# A nanobody against a bacterial DUF721 protein

The target is a bacterial protein containing a DUF721 domain. All structures and outcomes here come from computer prediction, and none from laboratory measurement.

Target sequence: MPRSPDRFRPIGEILPRVLGPRGLLPQLALVQLQQEWPQLVGPDIAAVARPRRLQQGTLIVGVVSPTWMTELSFAKRTWLERLRARYPTADLREIVFVLGLGLAER

Starting nanobody: QVQLQESGGGLVQPGGSLRLSCIASGRTSSLSFVGWFRQVPGKERTFVSGIDLSDGSTYYVNSVKGRFTISRDRAKNTVYLQMNSLKPEDTAVYYCAAAQSRSLKFYWGQGTQVTVSS

The predicted pose of the binder on its target:
Amino acid sequence: MPRSPDRFRPIGEILPRVLGPRGLLPQLALVQLQQEWPQLVGPDIAAVARPRRLQQGTLIVGVVSPTWMTELSFAKRTWLERLRARYPTADLREIVFVLGLGLAER
Amino acid sequence: QVQLQESGGGLVQPGGSLRLSCIASGRTSSLSFVGWFRQVPGKERTFVSGIDLSDGSTYYVNSVKGRFTISRDRAKNTVYLQMNSLKPEDTAVYYCAAAQSRSLKFYWGQGTQVTVSS
Repeated sequence: MPRSPDRFRPIGEILPRVLGPRGLLPQLALVQLQQEWPQLVGPDIAAVARPRRLQQGTLIVGVVSPTWMTELSFAKRTWLERLRARYPTADLREIVFVLGLGLAER
Repeated sequence: QVQLQESGGGLVQPGGSLRLSCIASGRTSSLSFVGWFRQVPGKERTFVSGIDLSDGSTYYVNSVKGRFTISRDRAKNTVYLQMNSLKPEDTAVYYCAAAQSRSLKFYWGQGTQVTVSS
């Protein structure tokens, strides 16, 4: 009888892959980080810069203008140190700024 | 130190227009960016429009493009937000904010209420 590839996977194998550092845990940490962002950086900075994605240890932060990308560059190291300590499951290694708070930047 | 004073808010009907003004005083020569932000009770302050003071480039959130225009008058140290075709969704307290080059300090005005209601 042919069986599907996913028929019987051990829960232990599934849970570490789903919840491990490269799976769901970083994305859960991202959601928590996004919710806490104004408290972490202050409401002023949150109005001009917001975290959008987390990809393999890189936090992508959208910024409203090139002026703010420049002004915030100097804060990256301090933010990264603070964020790594607060969200260890996010496995943060760097912060990258992109223009626009979301897909509707135009 | 920089002080910002907004004015021009008020009550208008849908489709109406308002012009907000933000007058800057104090140590304004190092300002690099001025923006308009808005806040609805119970929600975060959100970006509306901004102007880069070095080259005059302007930026808008998509929901206001084509309806709002940011501009400046250098002689008066004033930034304007012309708001046309106002919608009830534009109802908020509008804040002017300015930043100095190479500083994370924001200077904020006190806010001016804009209410769009029939």

The site includes the target's helical residues Asp44 to Val48 and Pro66 to Leu72, with nearby Arg50, Val64 and Ser65. The nanobody covers it with its framework and three binding loops, CDR1 to CDR3. Numbering is sequential along each chain, not an antibody scheme. Mutations are always in the binder, and each mutant is compared with the current lead, initially the starting nanobody.

## The loops around target Thr67 and Trp68

Q: What do Phe33Ser, Gln100Asn and Phe106Leu do together?

A: They are predicted to be very harmful. Phe33 rests against target Thr67 and Trp68, Phe106 against target Asp44, Ile45, Val48 and Trp68, and Gln100 only grazes target Glu71. The mutant has no reliable pose, perhaps because both rings beside Trp68 disappear at once.

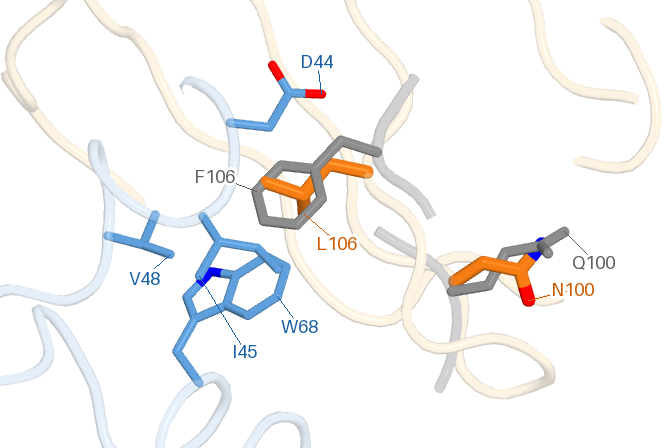
Phe106Leu and Gln100Asn overlaid on the lead's pose near target Asp44, Ile45, Val48 and Trp68, with old side chains gray, new ones orange and target residues blue. Only one of the repeated predictions is pictured each time, with dashes for its possible hydrogen bonds; the text counts only contacts that most of the models share.

Q: How do Ser32Thr, Tyr59Met and Gln100Leu fare?

A: This mutant is far inferior by the score and cannot be placed confidently. Ser32 and Gln100 hardly reach the target, but Tyr59 lies on target Ser65 and Pro66. Flexible methionine may be a poor substitute for that flat ring.

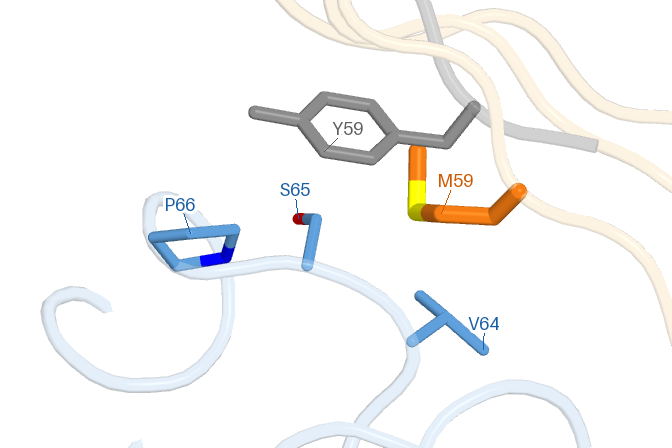
Tyr59Met beside target Val64, Ser65 and Pro66.

Q: What follows from Ser101Pro and Lys105Arg in CDR3?

A: The pair is predicted to stabilize the complex greatly and becomes the current lead. Ser101 only brushes target Glu71, whereas Pro101 fits against target Thr67, Trp68 and Glu71 in a shifted pose. Proline may also stiffen the loop. Neither residue at 105 makes a steady contact, and binder Arg102 loses its backbone hydrogen bond to target Glu71.

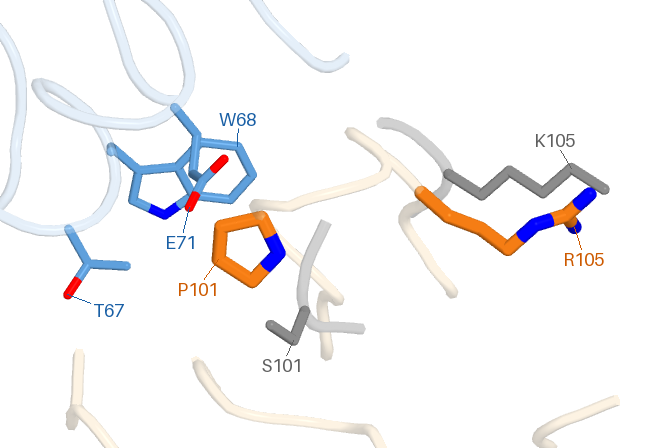
Ser101Pro and Lys105Arg near target Thr67, Trp68 and Glu71, with the old binder overlaid on the new pose.

Q: What about Ser32Asn, Ala99Ser and Phe106Leu?

A: These are predicted to be helpful and are carried forward. Asn32 gains contact with target Thr67, and Ser99 touches target Trp68 as alanine does. Leu106 gives up target Val48 but keeps Asp44 and Trp68, adding a backbone hydrogen bond to Asp44. As the pose shifts, binder Arg102 recovers its bond, Phe33 reaches target Ser65, and Pro101 leaves target Thr67 and Trp68.

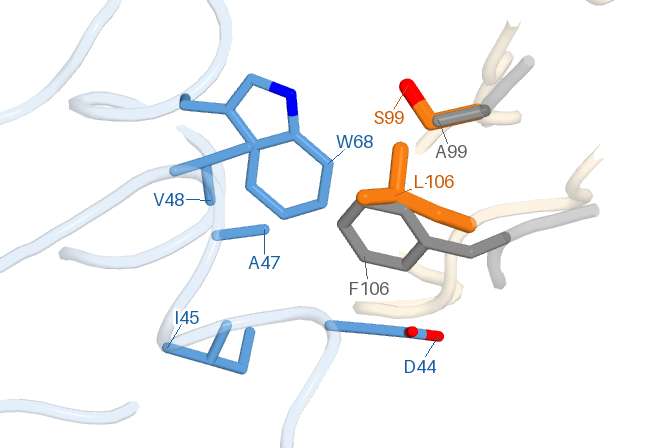
Phe106Leu and Ala99Ser near target Asp44, Val48 and Trp68.

## CDR3 between target Asp44 and Glu71

Q: How do Tyr59Lys, Arg102Lys and Leu106Ile compare?

A: They are predicted to destabilize the complex severely, leaving no dependable pose. Lysine puts a charge where Tyr59 covers target Ser65, Pro66 and Leu99. Isoleucine branches nearer the backbone than Leu106 and might fit poorly beside target Asp44. Arg102 bonds through its backbone, which lysine could also do.

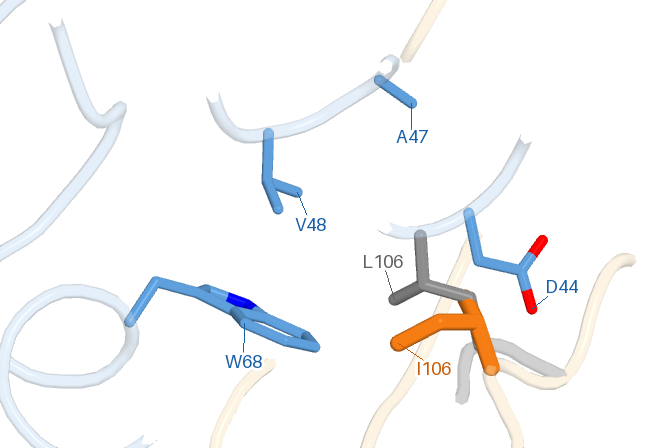
Leu106Ile overlaid on the lead's pose near target Asp44 and Trp68.

Q: What happens with Asn32Tyr, Leu104Tyr and Arg105Lys?

A: By the score, the mutant is inferior. Tyr32 adds contact with target Glu71, while Tyr104 reaches target Ile45 and Leu72 and hydrogen-bonds to Glu71's backbone. However, the lead's Arg105 now forms a salt bridge with target Asp44, which Lys105 loses. Binder Phe33 and Tyr59 also lose target Ser65 and Leu99, respectively. These losses may outweigh the gains.

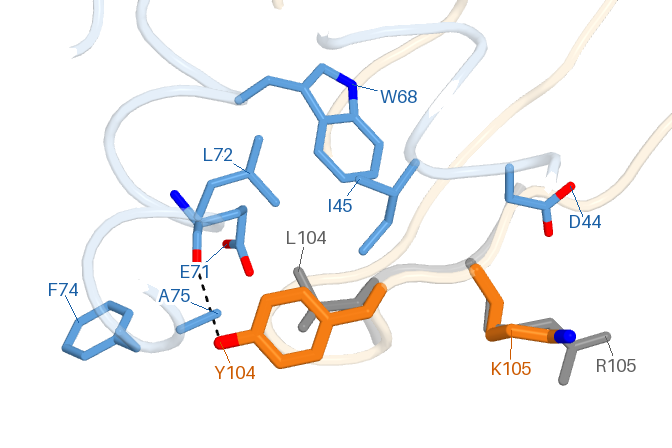
Leu104Tyr and Arg105Lys near target Asp44, Ile45, Glu71 and Leu72.

Q: What is the effect of Arg102Gly with Leu106Phe?

A: It is predicted to be harmful. Gly102 preserves the backbone bond to target Glu71, and Phe106 regains target Val48. But binder Asn32 leaves target Thr67, and Phe33 trades target Val64 and Ser65 for Thr67. The larger ring at 106 may nudge CDR1 out of place.

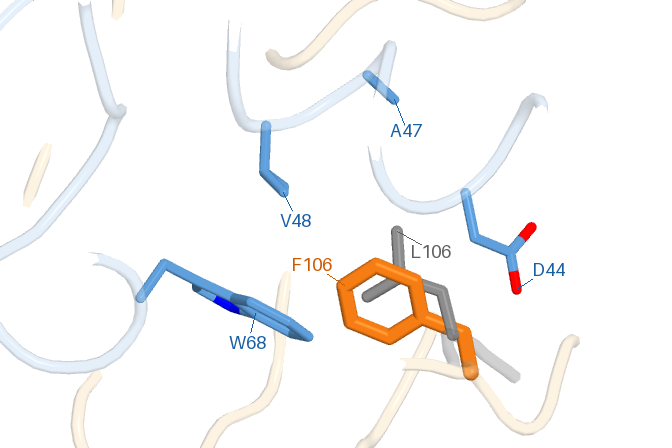
Leu106Phe beside target Asp44, Val48 and Trp68.

## The face from target Val64 to Trp68

Q: What comes of Phe33Trp, Arg102Leu and Leu104Phe?

A: A large destabilization is predicted, with no trustworthy pose. Phe33 sits against target Val64, Ser65 and Trp68, where tryptophan may be too bulky. The other mutations alter two residues that contact target Glu71, so the cause is uncertain.

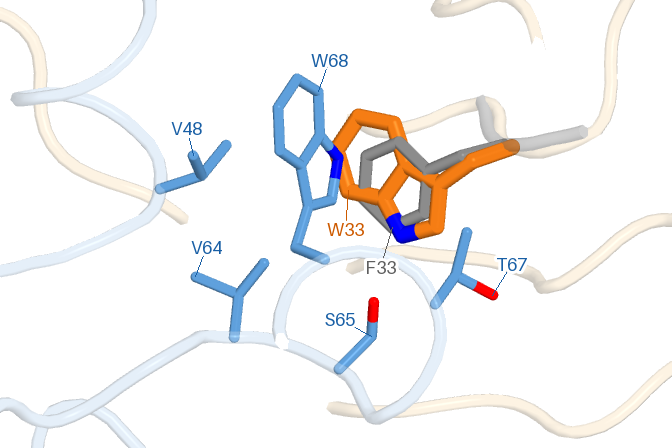
Phe33Trp overlaid on the lead's pose near target Val64, Ser65 and Trp68.

Q: How does Asp52Pro with Leu106Val perform?

A: It is much inferior by the score, and its placement is uncertain. Proline cannot reproduce Asp52's side-chain hydrogen bond to target Thr67, and valine may fall short of target Trp68, which Leu106 reaches.

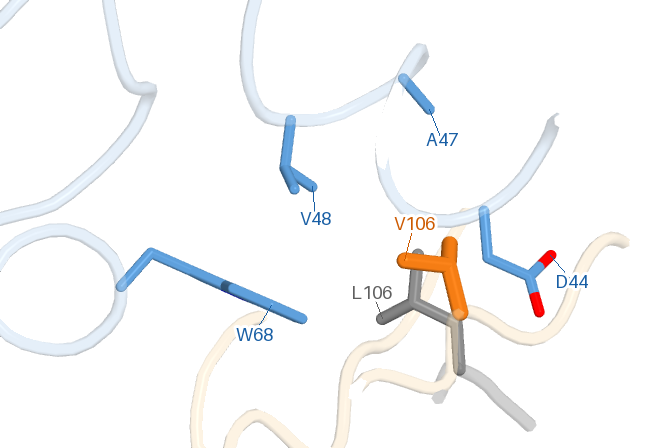
Leu106Val near target Asp44 and Trp68.

Q: And Phe33Val with Arg105Ile?

A: The combination is predicted to be very harmful and yields no convincing pose. Valine offers less surface than Phe33 to target Val64, Ser65 and Trp68, and uncharged isoleucine cannot form Arg105's salt bridge with target Asp44.

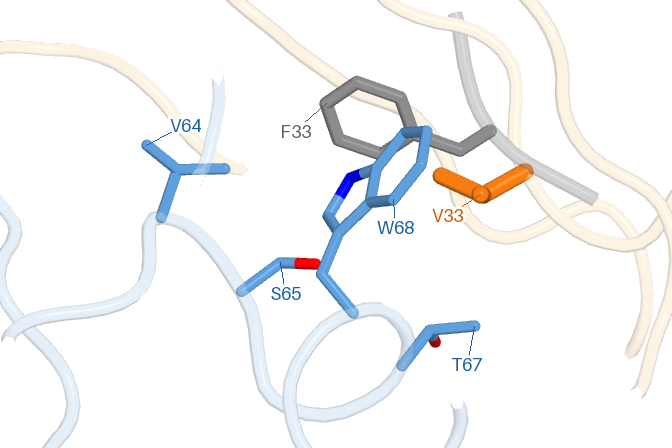
Phe33Val near target Val64, Ser65 and Trp68.

Q: Where do Phe33Gly, Ser103Leu and Arg105Lys leave the complex?

A: It is predicted to be greatly destabilized. Gly33 retains none of the ring's contacts, Leu103 loses serine's faint touch on target Glu71, and Lys105 only skims target Asp44 and Trp68, without the salt bridge. Binder Phe37 also parts from target Val48.

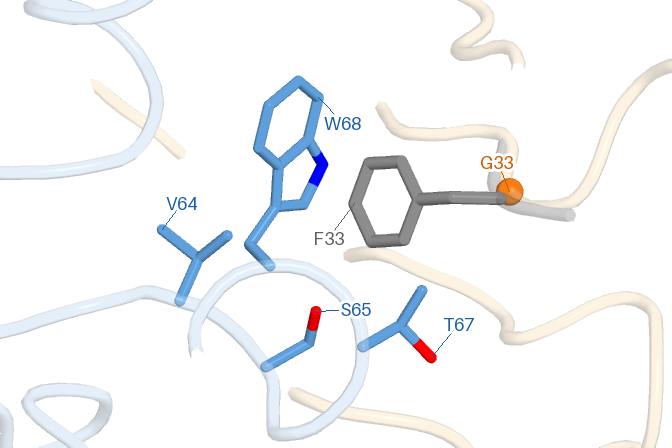
Phe33Gly near target Val64, Ser65 and Trp68.

Q: What results from Asn32Arg and Leu106Val?

A: The score places this mutant far below the current lead, with no reliable pose. Long, charged arginine may not fit where Asn32 meets target Thr67. Valine again shortens the side chain facing target Trp68, though it is never tested alone.

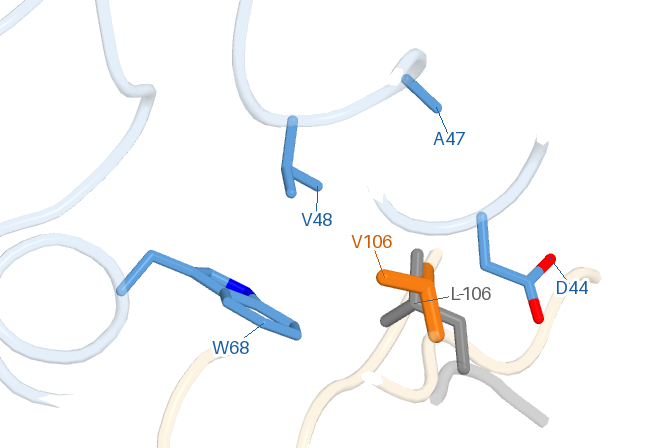
Leu106Val beside target Asp44, Val48 and Trp68.

## CDR2 and its neighboring loops

Q: What do Tyr59Phe and Leu106Lys bring?

A: They are predicted to be highly harmful, and no clear pose emerges. Phenylalanine keeps the ring that Tyr59 lays on target Ser65, Pro66 and Leu99, dropping only the hydroxyl. Lysine is the bigger change: although target Asp44 is close, a charge may suit leucine's place against Trp68 poorly.

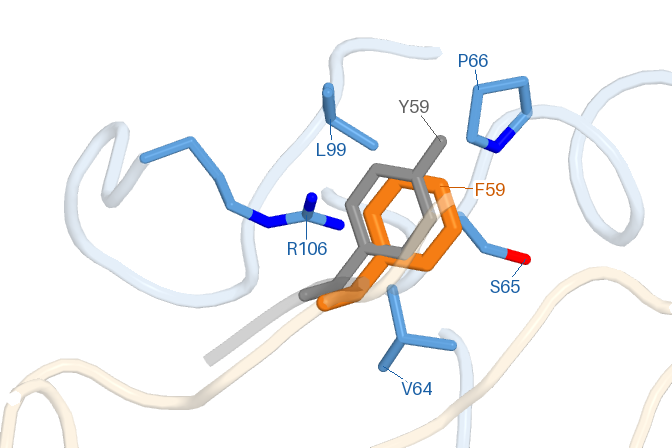
Tyr59Phe near target Ser65, Pro66 and Leu99.

Q: How do Ser57Gly, Gln100Leu and Arg102Gly turn out?

A: The mutant is superior by the score and becomes the current lead. Positions 57 and 100 have no steady contacts before or after, and Gly102 keeps the backbone bond to target Glu71. Elsewhere, binder Arg38 and Asp52 gain hydrogen bonds to the backbones of target Arg106 and Thr67, respectively. The benefit may be indirect, through loop shape. Gln100Leu and Arg102Gly both appear in earlier inferior mutants, so context seems to matter.

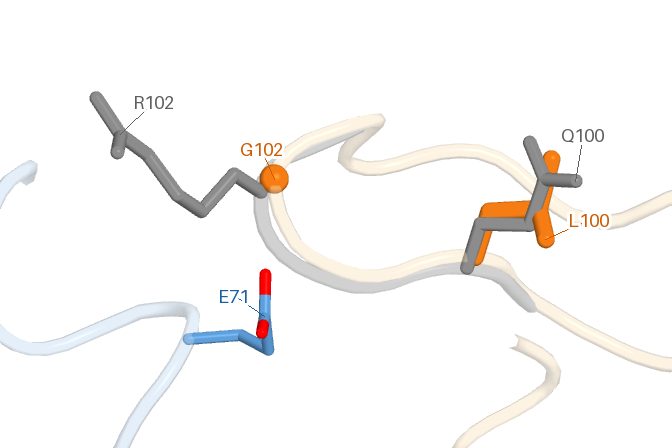
Arg102Gly and Gln100Leu near target Glu71.

Q: What about Tyr59Gln, Ser99Tyr and Ser103Pro?

A: The prediction is that they destabilize the complex. Gln59 trades target Pro66 for Leu101, Tyr99 adds a hydrogen bond to target Glu71, and Pro103 loses serine's light contact there. Binder Asn32 loses target Thr67 and its own bond to Glu71, and Arg38 loses target Arg106. Tyr99 may be displacing Asn32.

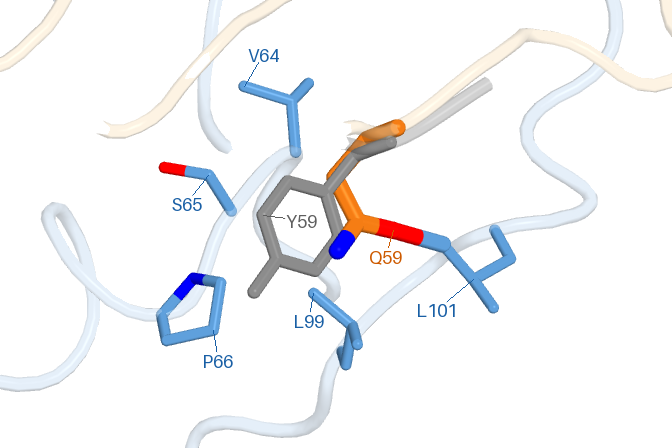
Tyr59Gln near target Ser65, Pro66, Leu99 and Leu101.

## CDR1 and CDR3 beside target Trp68

Q: What do Phe33Ser and Gly102Glu do?

A: They are predicted to do great harm, leaving the pose unresolved. Serine removes the ring from target Val64, Ser65 and Trp68, while glutamate brings a negative charge near target Glu71, which may repel it.

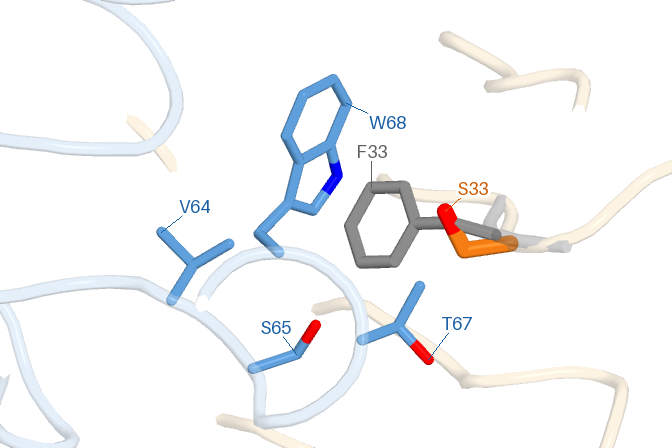
Phe33Ser overlaid on the lead's pose near target Val64, Ser65 and Trp68.

Q: How do Phe33Ile, Ser99Ala and Arg105Lys fare?

A: This mutant is greatly inferior by the score and has no credible pose. Ala99 and Lys105 restore starting residues at small contacts: Ser99 touches target Trp68, and Arg105 now only grazes target Asp44 and Trp68. The likelier cause is isoleucine, which is hydrophobic but lacks Phe33's flat face.

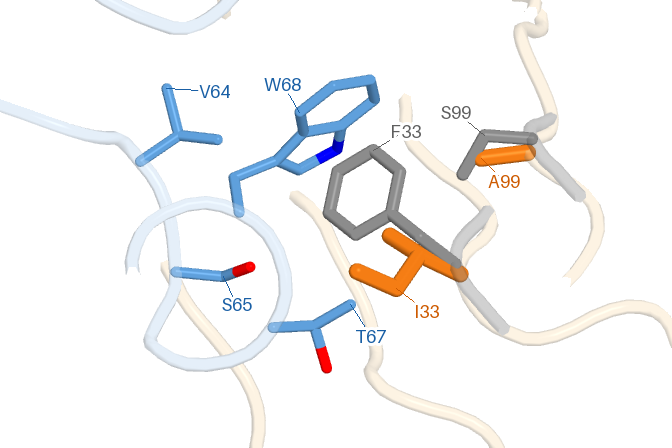
Phe33Ile and Ser99Ala overlaid on the lead's pose near target Val64, Thr67 and Trp68.

## What this target wants

The best design carries Ser32Asn, Ser57Gly, Ala99Ser, Gln100Leu, Ser101Pro, Arg102Gly, Lys105Arg and Phe106Leu. It is far superior to the start by the score, with a confidently predicted interface.

Final nanobody: QVQLQESGGGLVQPGGSLRLSCIASGRTSSLNFVGWFRQVPGKERTFVSGIDLSDGGTYYVNSVKGRFTISRDRAKNTVYLQMNSLKPEDTAVYYCAASLPGSLRLYWGQGTQVTVSS

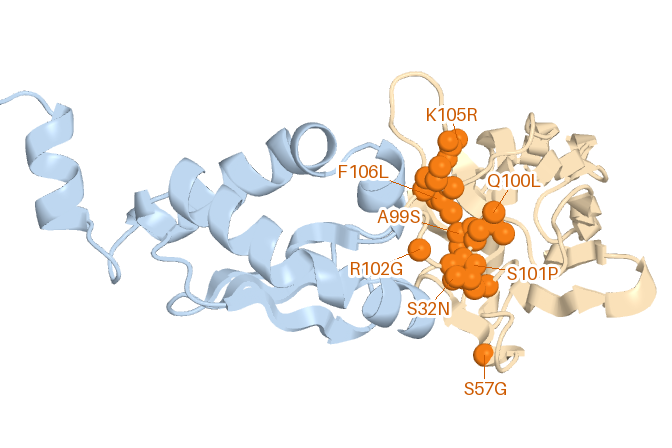
The final complex, with the target pale blue, the binder pale orange and side chains that differ from the start as orange spheres.

No mutation is tested alone, so these preferences are inferences. The predictions favor binder Phe33 against target Val64, Ser65 and Trp68, and Tyr59 over target Ser65, Pro66 and Leu99. Every mutant replacing either ring fares worse. They also favor Leu106 between target Asp44 and Trp68, and polar Asp52 and Asn32 for hydrogen bonds to target Thr67 and Glu71, respectively.

In CDR3, the favored pattern is a small residue at 99, proline at 101 and arginine at 105. Position 102 bonds through its backbone, so glycine suffices. The framework supplies further contacts, including binder Phe37 on target Ala47 and Val48, binder Glu44's salt bridge with target Arg50, and binder Trp108's hydrogen bond to target Asp44.

The predictions argue against valine, isoleucine or lysine at binder position 106, a negative charge at 102, and bulky additions that gain local contacts while loosening the hold on the target's Val64 to Trp68 face.